Scientist: The target is the exodeoxyribonuclease 7 small subunit from Bacillota.

Target sequence: MDNKLKNIPFEKAIEDLESVVKKLEEGNLSLDDSLKYFKKGIELYKHCNNTLENAEGKVKLILENEENVEEVQFKENE

Starting binder sequence: MMSVVDFRKKIRKKLRQLEDLHDKVIKIVDKAKDDDDDDDDDDDDDDSIDEDDLEDLLKQLAKKLKDALKILKKWAKMRKKDKKKKKDKDKDD

Folding the sequences together gives this model.
Amino acid sequence: MDNKLKNIPFEKAIEDLESVVKKLEEGNLSLDDSLKYFKKGIELYKHCNNTLENAEGKVKLILENEENVEEVQFKENE
Amino acid sequence: MMSVVDFRKKIRKKLRQLEDLHDKVIKIVDKAKDDDDDDDDDDDDDDSIDEDDLEDLLKQLAKKLKDALKILKKWAKMRKKDKKKKKDKDKDD
């Protein structure tokens, strides 16, 4: 079975997430519907995060070792 | 100026915060539905955290999701900039 979870483009996932946020902000939803929309929003956000990590994390892992000794310069920035 | 690494860190942090807050809301909803006397002794707030607190939590969830969306949108704008930068790569050497 192919990965149908990956057929949502990143831009569409952002648009869907925006629609979920708008529905939640309107506040006309029942509690159950609000929870369902919120779960959907988290899954969309998680999907966007996974898409970003797969596209860029793969390149980074191949070029760098799994154990990067590079110290990140903005350790103190947070 | 935020780098790609900074955006990734913020995105992961927001995802964790969203999952934690979502778990709290689900626990409250399950408590209201089951009416278990499981007595979380953390009732330092006597204002019966029934429906008003749940509504506030849902509003906080929506706001946090909106903030997370803003981070994704900023990152998407930077990706478009990187595509333009890739076209100008010959000049950057």

All structures and binding outcomes here come from computation rather than measurement.

The first mutant carries p.Leu72Gln in the binder's second helix, where leucine rests against target Tyr45 and Cys48. Briefly, what is the predicted effect on binding?

Colleague: It impairs it, so the starting design remains the running best. Glutamine keeps those neighbours, reaches target Ile14 and hydrogen-bonds to the Tyr45 backbone. That probably fails to repay the cost of burying a polar amide among hydrophobic side chains.

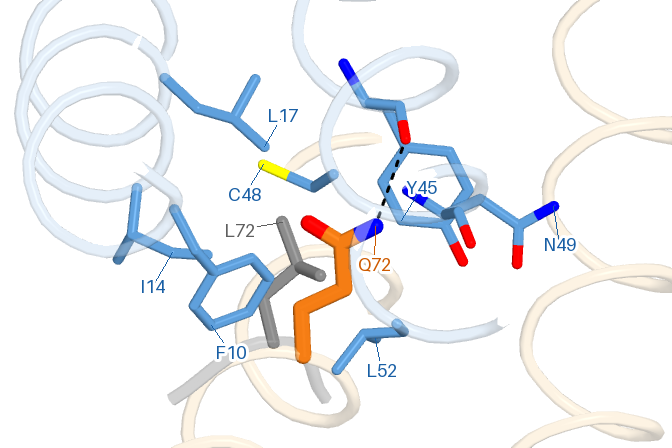
Close-up of p.Leu72Gln (old side chain gray, new one orange) among target Ile14, Tyr45 and Cys48 (blue). Each close-up shows one of several predicted models, with close polar atoms joined by dashes; the discussion ignores those that don't recur across predictions.

Scientist: Does replacing the same leucine with glutamate, p.Leu72Glu, enhance predicted binding?

Colleague: No, it reduces it, and the leucine stays. The complex is too uncertain for its contacts to be read. A charge is costly to strip of water, so both substitutions suggest that this site prefers a nonpolar residue.

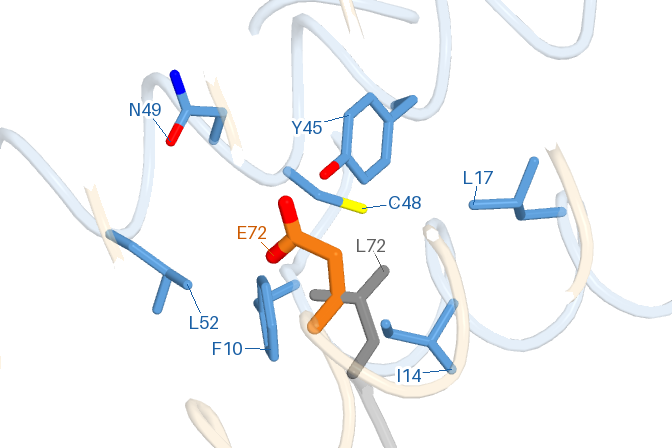
Close-up of p.Leu72Glu with target Phe10, Ile14, Tyr45 and Cys48.

Scientist: Next come p.Ile11Val, p.Leu15Ala, p.Leu61Glu and p.Ala76Leu together. In the binder's first helix, Ile11 meets target Tyr45 and Asn49, and Leu15 meets Tyr45 and Lys46. In the second, Leu61 touches target Phe38, while Ala76 grazes Phe10 and Ile14. How would you characterise the outcome?

Colleague: Predicted binding is about unchanged, and none is kept. Val11 and Glu61 retain the old contacts, Ala15 loses target Lys46, and Leu76 settles against target Phe10, Glu11 and Ile14. Gains and losses may cancel, so no single mutation can be called harmless.

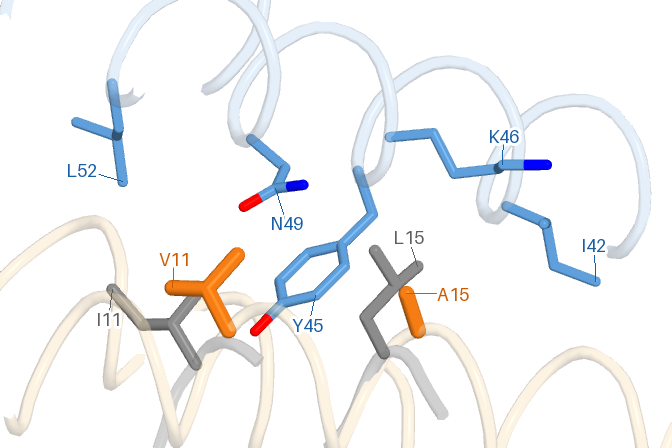
Close-up of p.Ile11Val and p.Leu15Ala with target Tyr45, Lys46 and Asn49.

Scientist: Consider p.Lys9Gln, p.Ala68Gly, p.Arg79Tyr and p.Lys87Gly. Binder Lys9 brushes target Phe74, Ala68 sits against target Tyr45, Arg79 skims target Leu52, and Lys87 has no lasting partner. In brief, what happens to modelled binding?

Colleague: Essentially nothing, and the running best stands. Tyr79 finds target Ala55, but Gly68 hardly reaches Tyr45, and neither Gln9 nor Gly87 holds on to the target. This looks like an exchange of minor contacts.

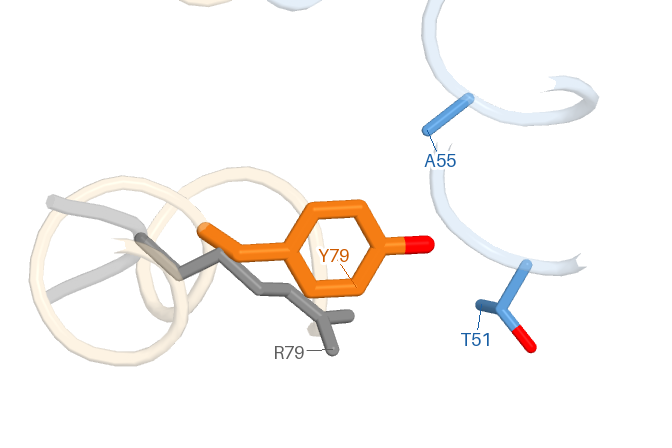
Close-up of p.Arg79Tyr with target Thr51 and Ala55.

Scientist: Now p.Ala76Arg with p.Lys86Leu, both in the second helix. The alanine only just reaches target Phe10 and Ile14, and the lysine makes no regular contact. Is the pair expected to enhance binding?

Colleague: Yes, it is, and this becomes the running best. Arg76 lies against target Phe10 and Ile14, plausibly because its long aliphatic stem covers surface that alanine leaves open. Binder Leu58 and Ala62 also gain contact with target Phe38. Leu86 has no partner here, but the two mutations are not tested separately.

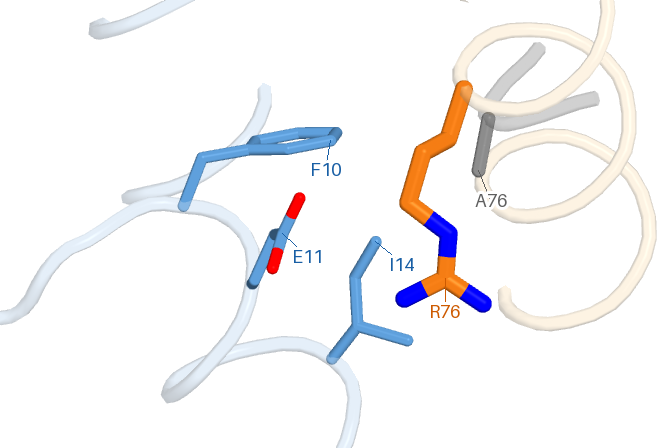
Close-up of p.Ala76Arg with target Phe10, Glu11 and Ile14.

Scientist: On that background, take p.Met1Ser, p.Lys33Arg, p.Ala62Tyr and p.Lys83Met. Binder Lys33, in the first helix, grazes target Asp32, and Ala62, in the second, touches target Phe38. The other two engage nothing consistently. Characterise the predicted result.

Colleague: Improved binding, so all four carry forward. Arg33 forms a salt bridge with target Asp32. Tyr62 spreads across target Val21, Leu24, Glu25 and Phe38 and hydrogen-bonds to Glu25, although binder Lys66 loses its salt bridge to that glutamate. Ser1 and Met83 remain unengaged. The larger ring and the new charge pair are likely contributors, but neither is isolated.

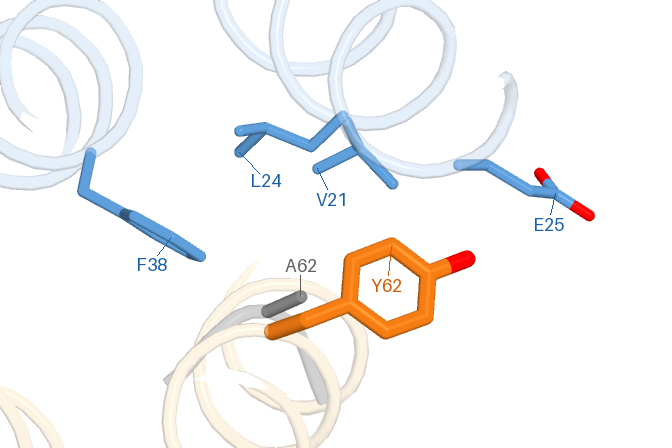
Close-up of p.Ala62Tyr with target Val21, Leu24, Glu25 and Phe38.

Scientist: Binder Lys81, late in the second helix, has no stable target contact. Briefly, what does p.Lys81Arg do to predicted binding?

Colleague: It has no appreciable effect and is not kept. Arginine preserves the charge and likewise finds no partner.

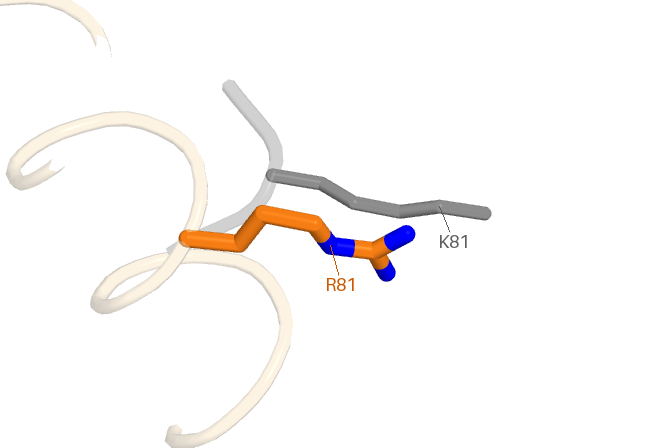
Close-up of p.Lys81Arg, with no target residue near enough to be drawn.

Scientist: Met2, in the binder's opening loop, is also unengaged. Does p.Met2Pro enhance computed binding?

Colleague: No, it is virtually unaltered, and methionine stays. Proline makes no lasting contact either. A hydrogen bond appears between binder Arg8 and target Asn49, without evident benefit.

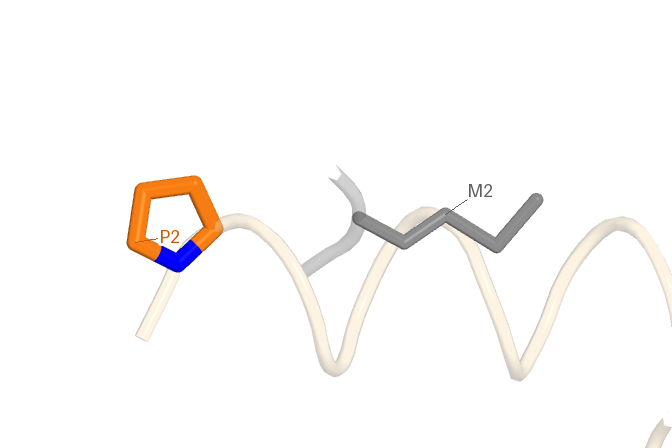
Close-up of p.Met2Pro, with no target residue in range to be drawn.

Scientist: Then p.Val5Phe in the first helix, p.Arg79Phe in the second, and p.Asp47Leu and p.Asp93Asn in loops. None of the old residues holds a persistent target contact in the running best. How would you describe the outcome?

Colleague: Predicted binding improves, making this the running best. The pose shifts, with Phe5 against target Leu63 and Phe79 against target Phe74, while Leu47 and Asn93 stay unengaged. The rings may extend the hydrophobic interface toward the target's C-terminal end, though with four mutations and a moved pose the credit cannot be assigned.

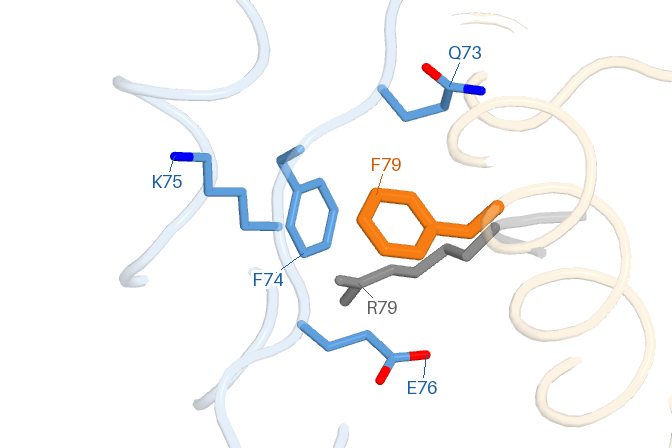
Close-up of p.Arg79Phe with target Gln73, Phe74, Lys75 and Glu76.

Scientist: In this new setting, binder Lys81 still lacks a partner. In short, what is predicted for p.Lys81Arg here?

Colleague: No real effect, so lysine remains. The shifted pose apparently gives arginine nothing to reach either.

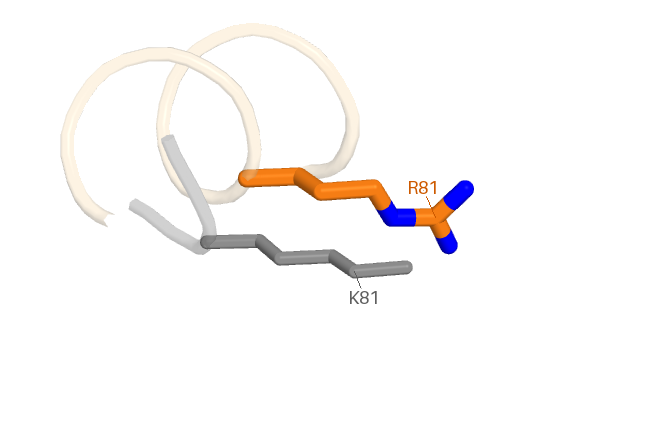
Close-up of p.Lys81Arg, without any target residue close enough to show.

Scientist: Nearby in the second helix, Met78 makes no sustained contact with the target. Does p.Met78Lys enhance modelled binding?

Colleague: Yes, it does, and it joins the running best. Lysine makes no sustained contact either, so the interface does not explain the gain. A charged residue may simply suit a water-facing position better.

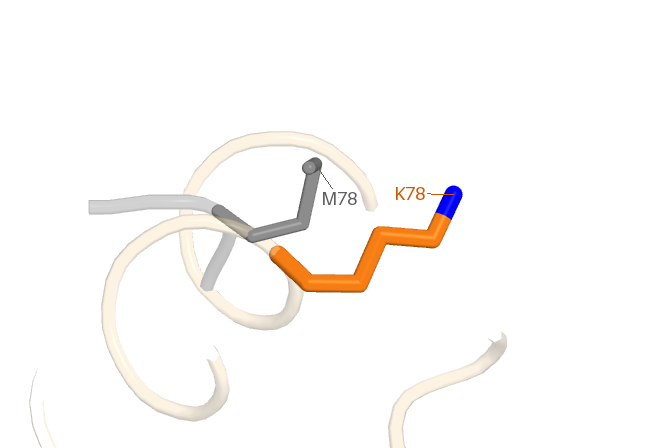
Close-up of p.Met78Lys, with no target residue near enough to appear.

Scientist: Next are p.Tyr62Phe and p.Lys66Ile, a helical turn apart. Binder Tyr62 currently covers target Leu24, Glu25 and Phe38, and Lys66 leans on target Val21. Characterise the expected binding.

Colleague: It is impaired, and both are dropped. Phe62 keeps the tyrosine's neighbours and adds target Val21, which Ile66 now scarcely reaches. Removing a hydroxyl and a positive charge near target Glu25 may be unfavourable, or the shorter, branched isoleucine may fit poorly. The pair cannot distinguish these explanations.

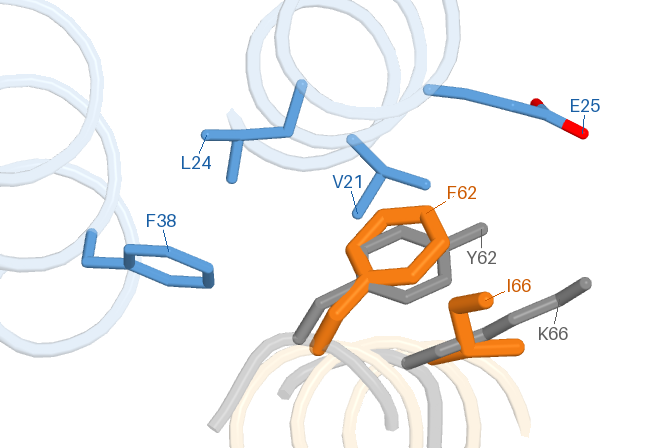
Close-up of p.Tyr62Phe and p.Lys66Ile with target Val21, Leu24, Glu25 and Phe38.

Scientist: Now p.Tyr62Arg, p.Ala68His, p.Trp75Phe and p.Lys89Arg, all in the second helix. Tyr62 sits as before, Ala68 touches target Tyr45, Trp75 spans target Phe10, Leu52 and Phe74, and Lys89 forms a salt bridge with target Glu66. Briefly, what is the prediction?

Colleague: Binding is greatly impaired, and the running best stands. Arg62 and His68 keep the old neighbours, but Phe75 retains only target Leu52, and Arg89 loses the salt bridge. Despite some gains elsewhere, binder Phe5 leaves target Leu63 and binder Arg8 loses its hydrogen bonds to target Asn49. Shrinking the tryptophan is a plausible cause, though any of the four could contribute.

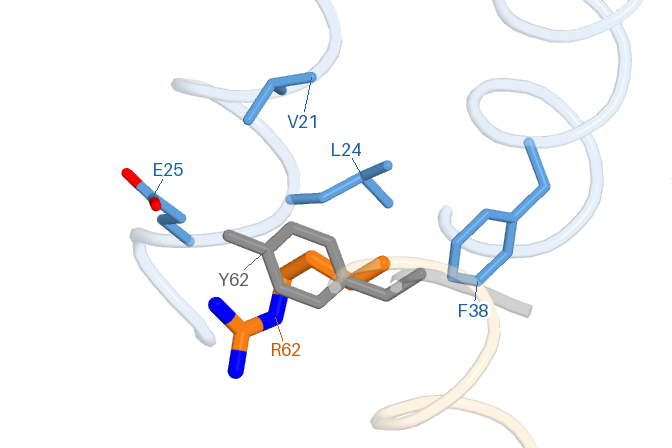
Close-up of p.Tyr62Arg with target Val21, Leu24, Glu25 and Phe38.

Scientist: Ile26, in the binder's first helix, only brushes target Leu35. Is p.Ile26Met predicted to enhance binding?

Colleague: No, binding is much the same, and isoleucine stays. Methionine also just brushes Leu35, suggesting a peripheral position. Binder Lys73 loses its packing against target Glu18 at no clear cost.

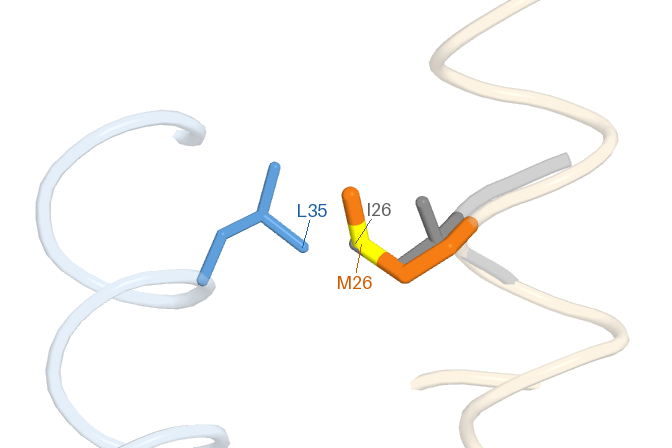
Close-up of p.Ile26Met with target Leu35.

Scientist: With Lys78 now in place, binder Lys81 is still free of the target. How would you characterise p.Lys81Arg on this background?

Colleague: Computed binding is again about unchanged, so it is not adopted. Arginine stays unengaged, and a new contact between binder Asp82 and target Leu63 makes no evident difference.

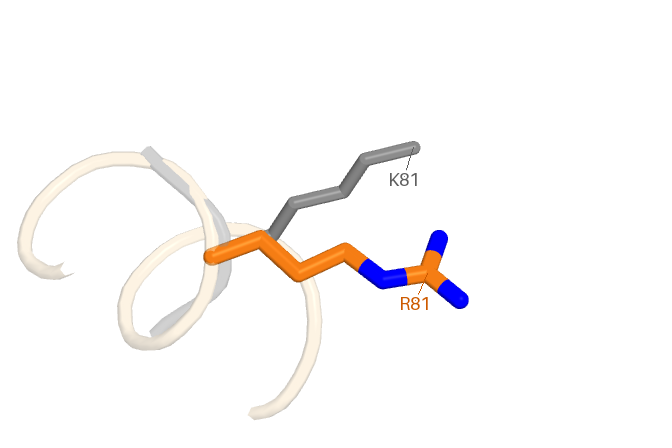
Close-up of p.Lys81Arg, with no target residue within drawing distance.

Scientist: Take p.Ile11Val alone. Binder Ile11 nestles against target Tyr45 and Asn49, with a backbone hydrogen bond to Tyr45. Briefly, what happens to predicted binding?

Colleague: It falls sharply, so isoleucine is retained. Valine keeps those contacts and adds target Leu52, but the start of the helix rearranges. Binder Val4 and Phe5 leave target Leu63, and binder Arg8 loses its bond to the Asn49 backbone, with Val4 and Arg8 now meeting target Glu56. Isoleucine's extra carbon may help seat this end of the helix. The same mutation appears in an earlier neutral mutant, which lacks Phe5 and has three other changes, so its cost may depend on context.

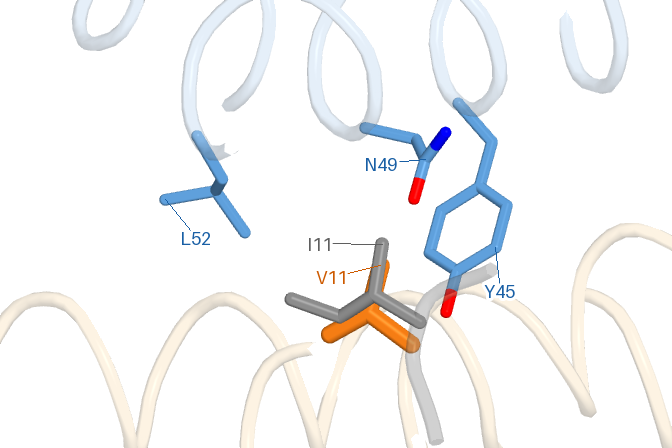
Close-up of p.Ile11Val with target Tyr45, Asn49 and Leu52.

Scientist: Binder Leu65, in the second helix, fits against target Leu17, Val21 and Gly41. Does p.Leu65Phe enhance modelled binding?

Colleague: No, it reduces it greatly, and leucine stays. The ring keeps target Leu17 and Gly41 but trades Val21 for Val20 and Leu24. The site is hydrophobic, so the likely problem is shape: a bulky, rigid ring may not fit the space that leucine fills.

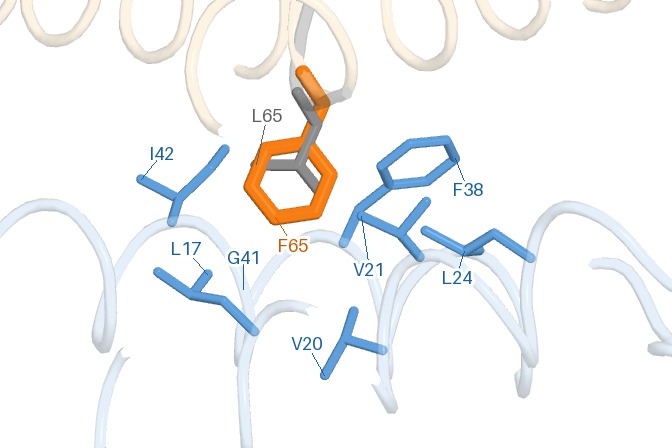
Close-up of p.Leu65Phe with target Leu17, Val20, Val21, Leu24 and Gly41.

Scientist: Which design is best overall?

Colleague: The one completed by p.Met78Lys, with a confidently modelled interface and far better predicted binding than the start. It also carries p.Met1Ser, p.Val5Phe, p.Lys33Arg, p.Asp47Leu, p.Ala62Tyr, p.Ala76Arg, p.Arg79Phe, p.Lys83Met, p.Lys86Leu and p.Asp93Asn.

Final binder sequence: SMSVFDFRKKIRKKLRQLEDLHDKVIKIVDKARDDDDDDDDDDDDDLSIDEDDLEDLLKQLYKKLKDALKILKKWRKKFKKDMKKLKDKDKDN

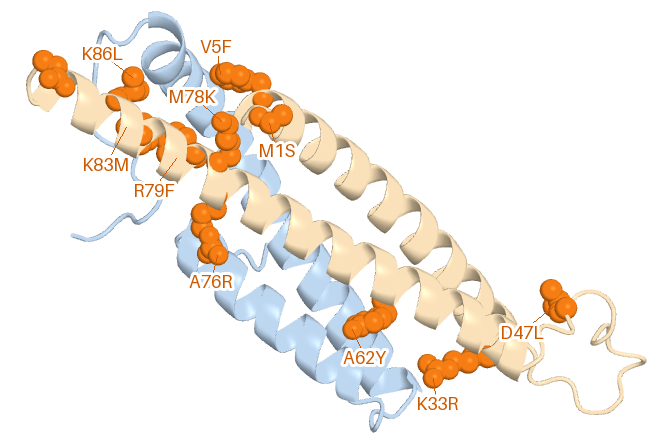
The whole final complex, with the target pale blue, the binder pale orange and side chains that differ from the start as orange spheres.

Scientist: What does this target want from a binder?

Colleague: The predictions favor two helices presenting a closely fitted hydrophobic face. The firmest evidence is for binder Ile11 against target Tyr45 and Asn49, Leu65 against target Leu17, Val21 and Gly41, and Leu72 against target Phe10, Ile14, Tyr45 and Cys48.

Grouped mutations suggest larger side chains around that core: binder Tyr62 over target Leu24, Glu25 and Phe38, and Trp75 over target Phe10, Leu52 and Phe74. In the final model, binder Phe5 and Phe79 cover target Val59 and Leu63, while Met83 and Leu86 reach target Ile62.

The rim is modelled with complementary charges. Binder Arg8 and Arg12 pair with target Glu53, Arg33 with Asp32, Lys73 with Glu18, Arg76 and Lys80 with Glu11, and Lys89 with Glu66, while binder Glu19 meets target Lys46. Off the interface, lysine is favored over methionine at binder position 78.

The predictions argue against polar or charged residues at binder position 72, a bulky ring at 65 and, in the final setting, a smaller side chain at 11. Less certainly, they discourage changing Tyr62, Lys66 or Trp75.